The target is a DUF1893 domain-containing protein from Chloroflexota, possibly a single domain of it. The site spans helices, strands and loops, and mixes nonpolar patches with charged side chains and exposed backbone.

Target sequence: MYTDMFSAFLASDDTLRIYQDETLIFSSQKDQLLPLLEYITDYGSEQQPVTLFDKIMGNAAALLAIKATCREVYSPLGSELAIKTLEKFGIEYHLTEIVPYIQRPDGKGMCPMEKLSIGKEPEEFYQEIKTRIEANKK

The binder is a 117-residue nanobody (VHH) with the starting sequence: EVQLVESGGGLVQPGGSLTLSCAASGFTFSIILSAWYRQAPGKKRELVAFIFSDGSTLYMDSVKGRFTISRDNAKNSVYLQMNSLRAEDTAVYYCAAITRSSRKASWGQGTLVTVSS

In silico complex, binder last:
């Protein structure tokens, strides 16, 4: 069922896909957390469960997925931090490879967004990230 | 960062065989998924095969039974064995990798495979 949709996602250049049932309602090729923020801002007022496919499911992405009202997530990579959050909120997850935390691109420590996400609630994190992203726009 | 270099492309007759190689360098320990894609002239790039870090694989339907993806971790290399080649397999073949730290894949420069009599 969603195994074919996951394979299609992995085959694509999309970094995020969001489905309602089997209908693709949002996709993006933008990096980092920008696609999730865009979805939540433009579409996230709906009270409908969605299935979320993201190329990296760290704790930051997990908090935003919960804000997006997802019921399940798929990713080739997830962190143990993300799993704790997803389980806390009852979100079904399908993560191929699991790591303790998402690393920086240079491999020298925890990704800043992963670190910032620790101990945050979904709405709290969403507002903080939205503010940080808006402040850094050029 | 990971750099990928493909090799092994060339001209081959229909029904022939060819082995593509993809050598990875840089932070290769961060790779969780390696893949071969191809792009024929005027077409969108399409998946050919995946191999995950656990060794599991996935193939597009048109190449199942004809192509085999494999990995040699000691050489940091991924291979695509292509058998029973057809004219429609003509494309530039790209190696790609997804790493633990980026949602965007790393891509090689590509290697041309031409299947023609």
């Amino acid at each position: 069922m969603y195994t074919d949709m996951f394979s299609a996602f992995l085959a694509s250049d999309d970094t995020l896909r969001i489905y309602q049932d089997e209908t693709l309602i949002f996709s993006s090729q933008k990096d980092q957390l920008l696609p999730l923020l865009e979805y939540i801002t433009d579409y996230g007022s709906e009270q409908q469960p969605v299935t979320l496919f993201d190329k990296i499911m760290g704790n930051a992405a997990a908090l935003l997925a919960i804000k997006a009202t997802c019921r399940e997530v798929y990713s080739p990579l997830g962190s143990e931090l993300a799993i704790k959050t997803l389980e806390k909120f009852g979100i079904e997850y399908h993560l191929t490879e699991i790591v303790p935390y998402i690393q920086r691109p240079d491999g020298k420590g925890m990704c800043p967004m992963e670190k910032l996400s620790i101990g945050k609630e979904p709405e709290e994190f969403y507002q903080e990230i939205k503010t940080r992203i808006e402040a850094n726009k050029k | 960062e990971v750099q990928l270099v493909e090799s092994g492309g060339g001209l081959v007759q229909p029904g022939g065989s060819l082995t593509l190689s993809c050598a990875a360098s840089g932070f290769t320990f961060s790779i969780i998924l390696s893949a071969w894609y191809r792009q024929a002239p005027g077409k969108k790039r399409e998946l050919v095969a995946f191999i995950f870090s656990d060794g599991s694989t996935l193939y597009m339907d048109s190449v199942k039974g004809r192509f085999t993806i494999s990995r040699d971790n000691a050489k940091n290399s991924v291979y695509l064995q292509m058998n029973s080649l057809r004219a429609e397999d003509t494309a530039v073949y790209y190696c790609a990798a997804i790493t633990r730290s980026s949602r965007k894949a790393s891509w090689g420069q590509g290697t041309l495979v031409t299947v023609s009599s």

Residues are numbered sequentially along each chain, without an antibody scheme. All structures and outcomes reflect a computed view of the interface, not laboratory measurements.

In the starting model, binder framework residues Y37, L47 and F50 cover target A11, while CDR1 and CDR2 reach target P76, L77, T96 and E97. CDR3 lies along target Q29, D31, K55, I56 and P105, and forms salt bridges with target D54 and E97.

## Design 1: I32L

Relative to the starting design, I32L is predicted to make the nanobody a better binder. In CDR1, isoleucine rests against target P76, L77 and E97. Leucine keeps P76 and E97 but leaves L77, and binder R100 loses its contact with target V99. These contacts do not explain the gain, although leucine's shape may fit more easily. I32L is carried forward in the running best.

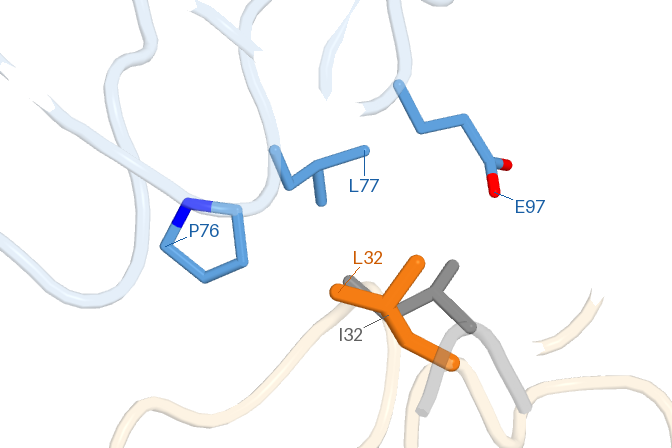
I32L beside target P76, L77 and E97, with the old side chain in gray, the new one in orange and target residues in blue. Dashes in these pictures mark polar contacts in a single prediction; the text counts only contacts that most of the models share.

## Design 2: R100V/S101N

Were the binder to take on R100V/S101N, the expected result would be a large loss of binding. In CDR3, R100 lies against target L77 and pairs with E97, while binder S101 touches target P105. The variant cannot be placed reliably on the target. Valine's inability to form the salt bridge is a plausible cause, but the two mutations are not separated.

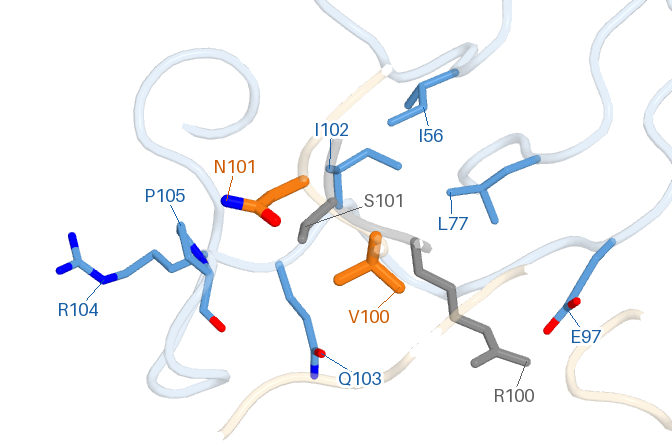
R100V/S101N near target L77, E97 and P105.

## Design 3: L58N

The L58N variant roughly keeps its predicted affinity. Framework residue L58 only grazes target S7, and asparagine makes no lasting contact, which suggests that this position contributes little. The running best retains leucine.

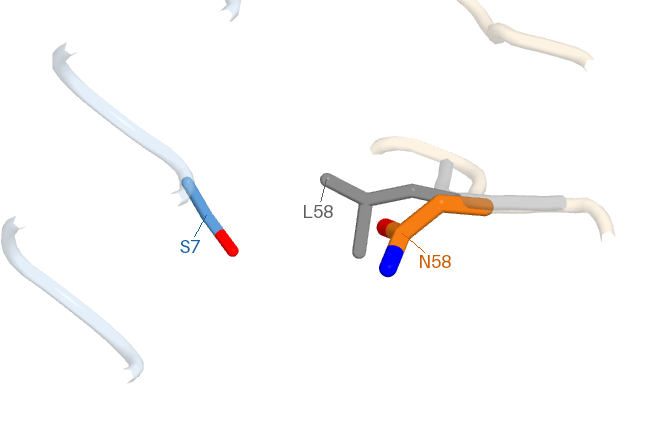
L58N next to target S7.

## Design 4: F50W/K104H

Of the running best and the F50W/K104H variant, the better predicted binder is the running best. F50 in CDR2 covers target L10 and A11, whereas tryptophan meets only L10. In CDR3, histidine preserves the contacts of K104 with target T15 and D31 and its hydrogen bond to the Q29 backbone. Either the bulkier ring at 50 or the reduced positive charge near target D31 could account for the decline.

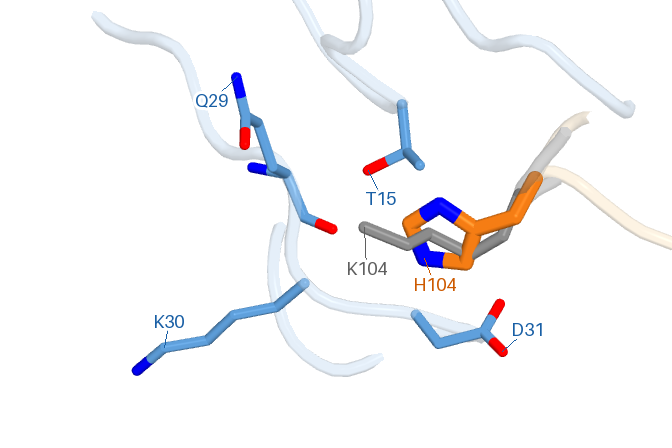
K104H among target T15, Q29, K30 and D31.

## Design 5: L32N

Modelled binding after L32N is far worse than that of the running best. Leucine sits against target P76 and E97, but with asparagine no dependable binding arrangement emerges. The two side chains are similar in size, so the likely problem is a polar amide where the proline ring favors a nonpolar neighbor.

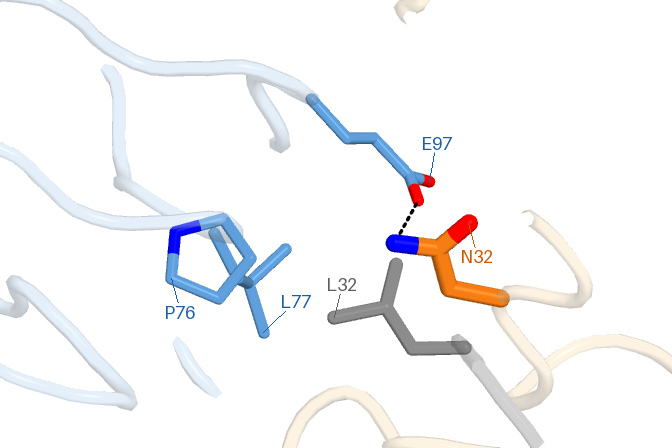
L32N facing target P76, L77 and E97.

## Design 6: K104L

Relative to the running best, K104L makes the nanobody a much poorer binder in the prediction. Lysine contacts target T15 and D31 and hydrogen-bonds to the Q29 backbone, while the leucine variant has no well-defined placement. Leucine's side chain offers neither a charge nor a hydrogen-bond donor, which probably suits this polar, acidic loop poorly.

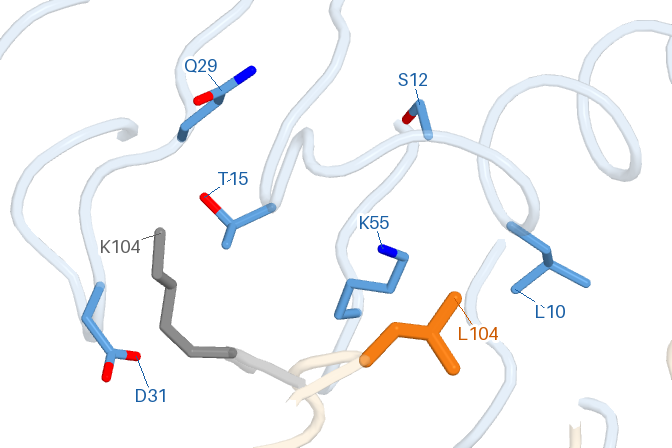
K104L, laid onto the earlier design's pose, near target T15, Q29 and D31.

## Design 7: R103Q

Were the binder to adopt R103Q, the computed result would be a severe loss of binding. R103 in CDR3 nestles among target T15, Q32, D54, K55 and I56, forming a salt bridge with D54 and hydrogen bonds to the backbone of Q32 and I56. With glutamine, the complex becomes uncertain. Glutamine can donate hydrogen bonds, but it is shorter and neutral, and presumably cannot sustain this network.

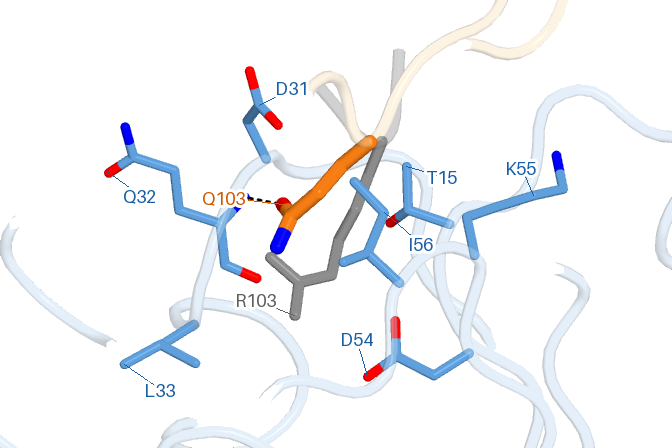
R103Q surrounded by target Q32, D54, K55 and I56.

## Design 8: F52L/L58N

The F52L/L58N variant is expected to keep about the same affinity. F52 in CDR2 touches target L10 and T96, and the smaller leucine reaches only T96. Binder L33 now meets target L10, and binder N58 hydrogen-bonds to target S7. These new contacts may offset the missing ring, or the ring may matter little. Neither mutation is carried forward.

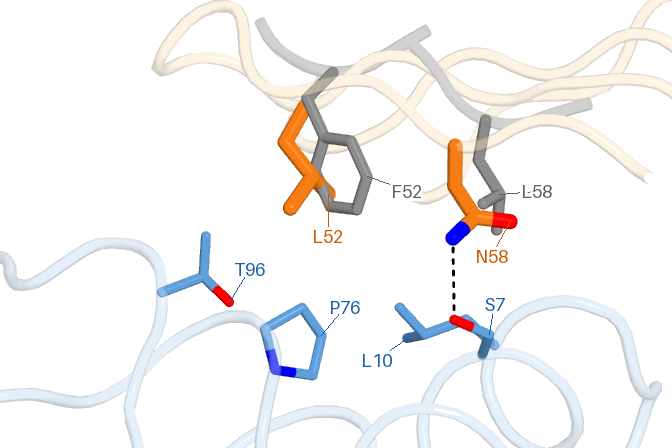
F52L/L58N with target S7, L10, P76 and T96.

## Design 9: R103F

Between the running best and the R103F variant, the running best is by far the better predicted binder. The variant finds no convincing position on the target. Phenylalanine is large and flat but cannot reproduce arginine's salt bridge to target D54 or its hydrogen bonds to the target backbone, so bulk alone appears insufficient.

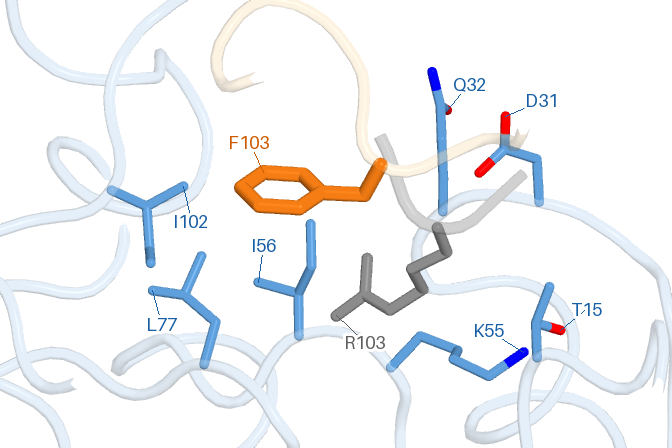
R103F, overlaid on the earlier design's pose, near target Q32, K55 and I56.

## Design 10: F50V/R103V

Computed binding after F50V/R103V falls far below that of the running best. Valine replaces both the ring over target L10 and A11 and the arginine paired with target D54, leaving no trustworthy model of the complex. The other substitutions at binder 103 suggest that losing arginine is enough to explain this, so the effect of F50V remains unknown.

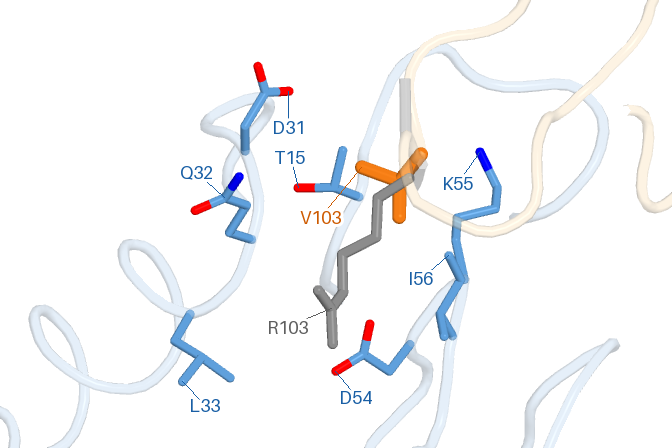
R103V amid target Q32, D54, K55 and I56.

## Design 11: S101Y

Compared with the running best, S101Y is predicted to make the nanobody a poorer binder. Serine in CDR3 touches target P105, and tyrosine keeps that contact while also reaching target R104. The added contact does not explain the decline. One possibility is that the large ring disturbs the fit of CDR3 between binder R100 and R103.

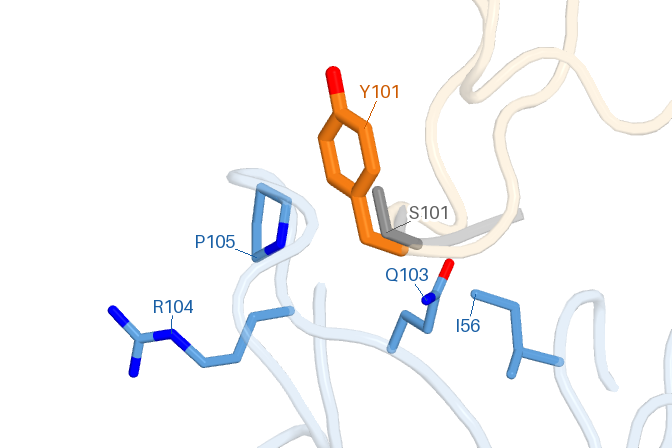
S101Y alongside target Q103, R104 and P105.

## Design 12: L58N/K104L

If the binder took on L58N/K104L, the modelled result would be a steep loss of binding. In the running best, L58 brushes target S7 and K104 engages target T15, Q29 and D31, but the variant's contacts cannot be assigned with confidence. L58N alone is about neutral and K104L alone is very damaging, so K104L is the likely cause.

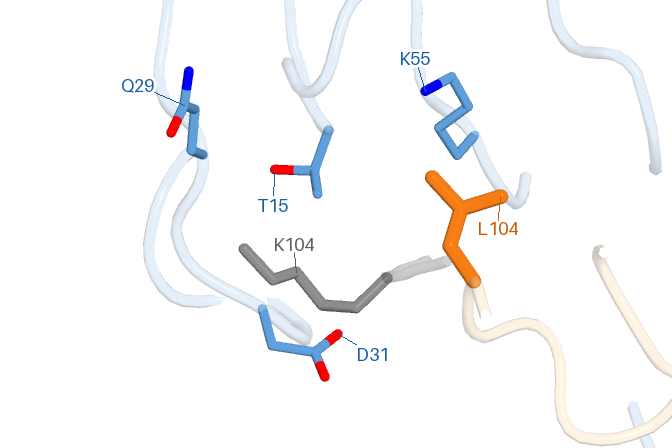
K104L, superimposed on the earlier design's pose, with target T15, Q29, D31 and K55.

## Design 13: L58Y/K104L

The L58Y/K104L variant loses much of its predicted affinity. It again lacks the lysine beside target Q29 and D31, and no reliable complex results. An aromatic side chain at binder 58, near target S7, does not make up for that loss, and its own effect cannot be read here.

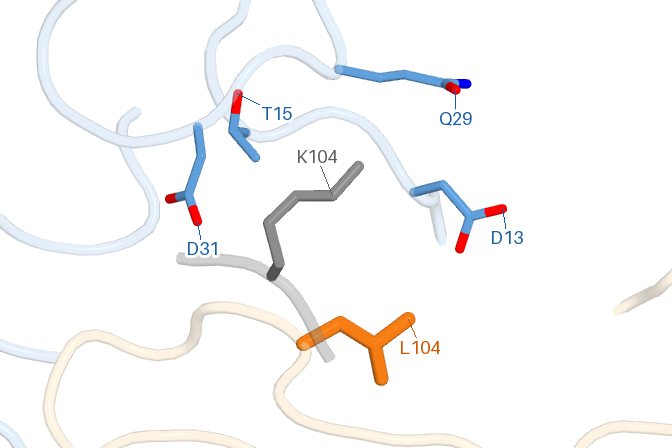
K104L, placed on the earlier design's pose, beside target D13, T15, Q29 and D31.

## Design 14: I98E

Of the running best and the I98E variant, the better binder in the prediction is the running best, by a wide margin. I98 in CDR3 lies against target K55. Glutamate could in principle pair with that lysine, yet the variant settles into no clear orientation. The position may need nonpolar contact with the lysine's hydrocarbon stem, where burying a carboxylate would be costly.

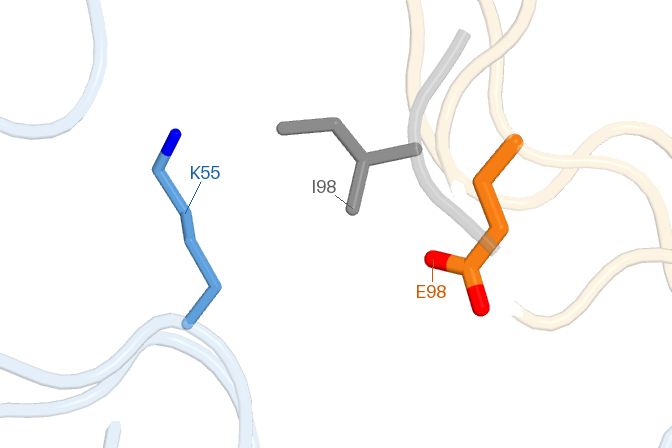
I98E, laid over the earlier design's pose, next to target K55.

## Design 15: L32Y/K104L

Expected binding after L32Y/K104L is much worse than that of the running best. The mutations replace the leucine against target P76 and E97 and the lysine at target Q29 and D31, and the binder's placement is unresolved. Because K104L causes a large loss by itself, this design does not show whether tyrosine fits at 32.

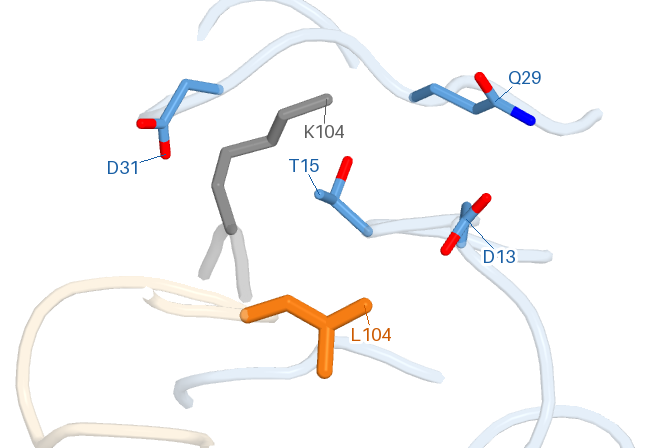
K104L, mapped onto the earlier design's pose, near target D13, T15, Q29 and D31.

## Design 16: D54N/I98L

Relative to the running best, D54N/I98L is predicted to make the nanobody a far better binder. The binder's own D54, in CDR2, has no persistent target contact, whereas asparagine lightly touches target T96. At binder 98, isoleucine's packing against target K55 gives way to light leucine contacts with K55 and P76. Binder F52 also gains contact with target P76.

Removing a negative charge in the neighborhood of target E97 may ease repulsion, and leucine may let the nonpolar side chains settle better around target P76. Neither mutation is tested alone, and both are carried forward in the new running best.

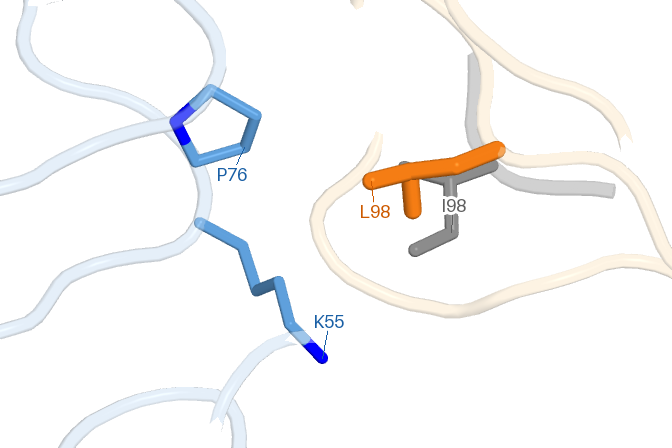
I98L with target K55 and P76.

## Design 17: L58K/L98I

Were the binder to acquire L58K/L98I, the predicted result would be a loss of binding. Lysine at 58 skims target T3 as well as S7. Isoleucine at 98 restores the packing against target K55 but gives up the light contact with P76. Since position 58 tolerates asparagine, the result hints that leucine is preferable at 98, although a penalty from the new lysine cannot be excluded. Neither mutation is kept.

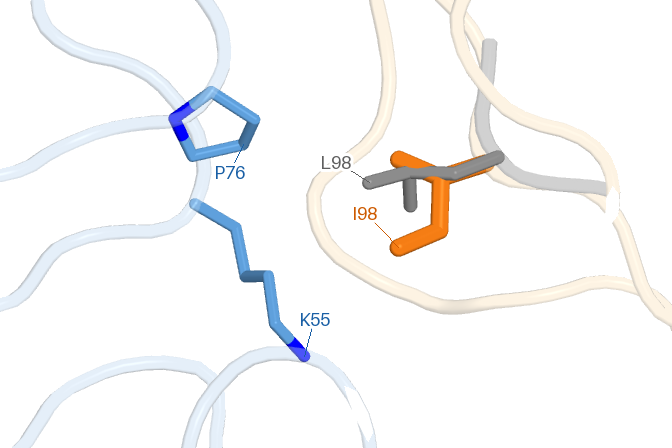
L98I beside target K55 and P76.

## Overall best design

The best design is design 16, which carries I32L/D54N/I98L. It is predicted to bind far better than the start, and its interface is modelled with confidence.

Final sequence: EVQLVESGGGLVQPGGSLTLSCAASGFTFSILLSAWYRQAPGKKRELVAFIFSNGSTLYMDSVKGRFTISRDNAKNSVYLQMNSLRAEDTAVYYCAALTRSSRKASWGQGTLVTVSS

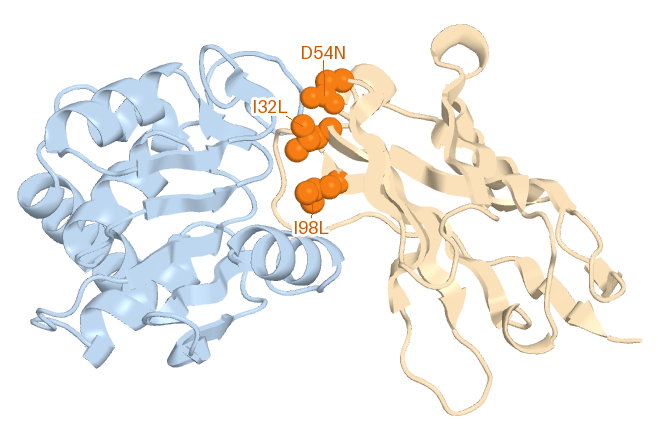
The final complex, with the target in pale blue, the binder in pale orange and the side chains of I32L/D54N/I98L as orange spheres.

## What the target wants from a binder

The predictions favor a CDR3 with long, positively charged side chains. The clearest case is binder R103, which pairs with target D54 and hydrogen-bonds to the backbone of Q32 and I56. Binder K104 suits the target loop at Q29 and D31. Binder R100 pairs with target E97, though the evidence for its importance comes only from a double mutation.

Beside these charged anchors, the predictions favor aliphatic side chains near target P76 and K55. Leucine is preferred to isoleucine at binder 32, where it meets target P76, L77 and E97 in the final model. Leucine at binder 98 is favored together with a neutral asparagine at 54. Binder Y37, L47, F50 and F52 cover target L10 and A11, while binder S53, R45 and F27 engage target E97, D13 and D106, respectively. None of these is tested singly.

The predictions argue against replacing binder R103, placing leucine at 104, or introducing asparagine at 32 or glutamate at 98. R100V/S101N is also strongly disfavored, and S101Y and F50W/K104H less so. Binder positions 52 and 58 appear more tolerant. Overall, predicted binding depends more on matching charge, polarity and shape at each position than on adding contacts.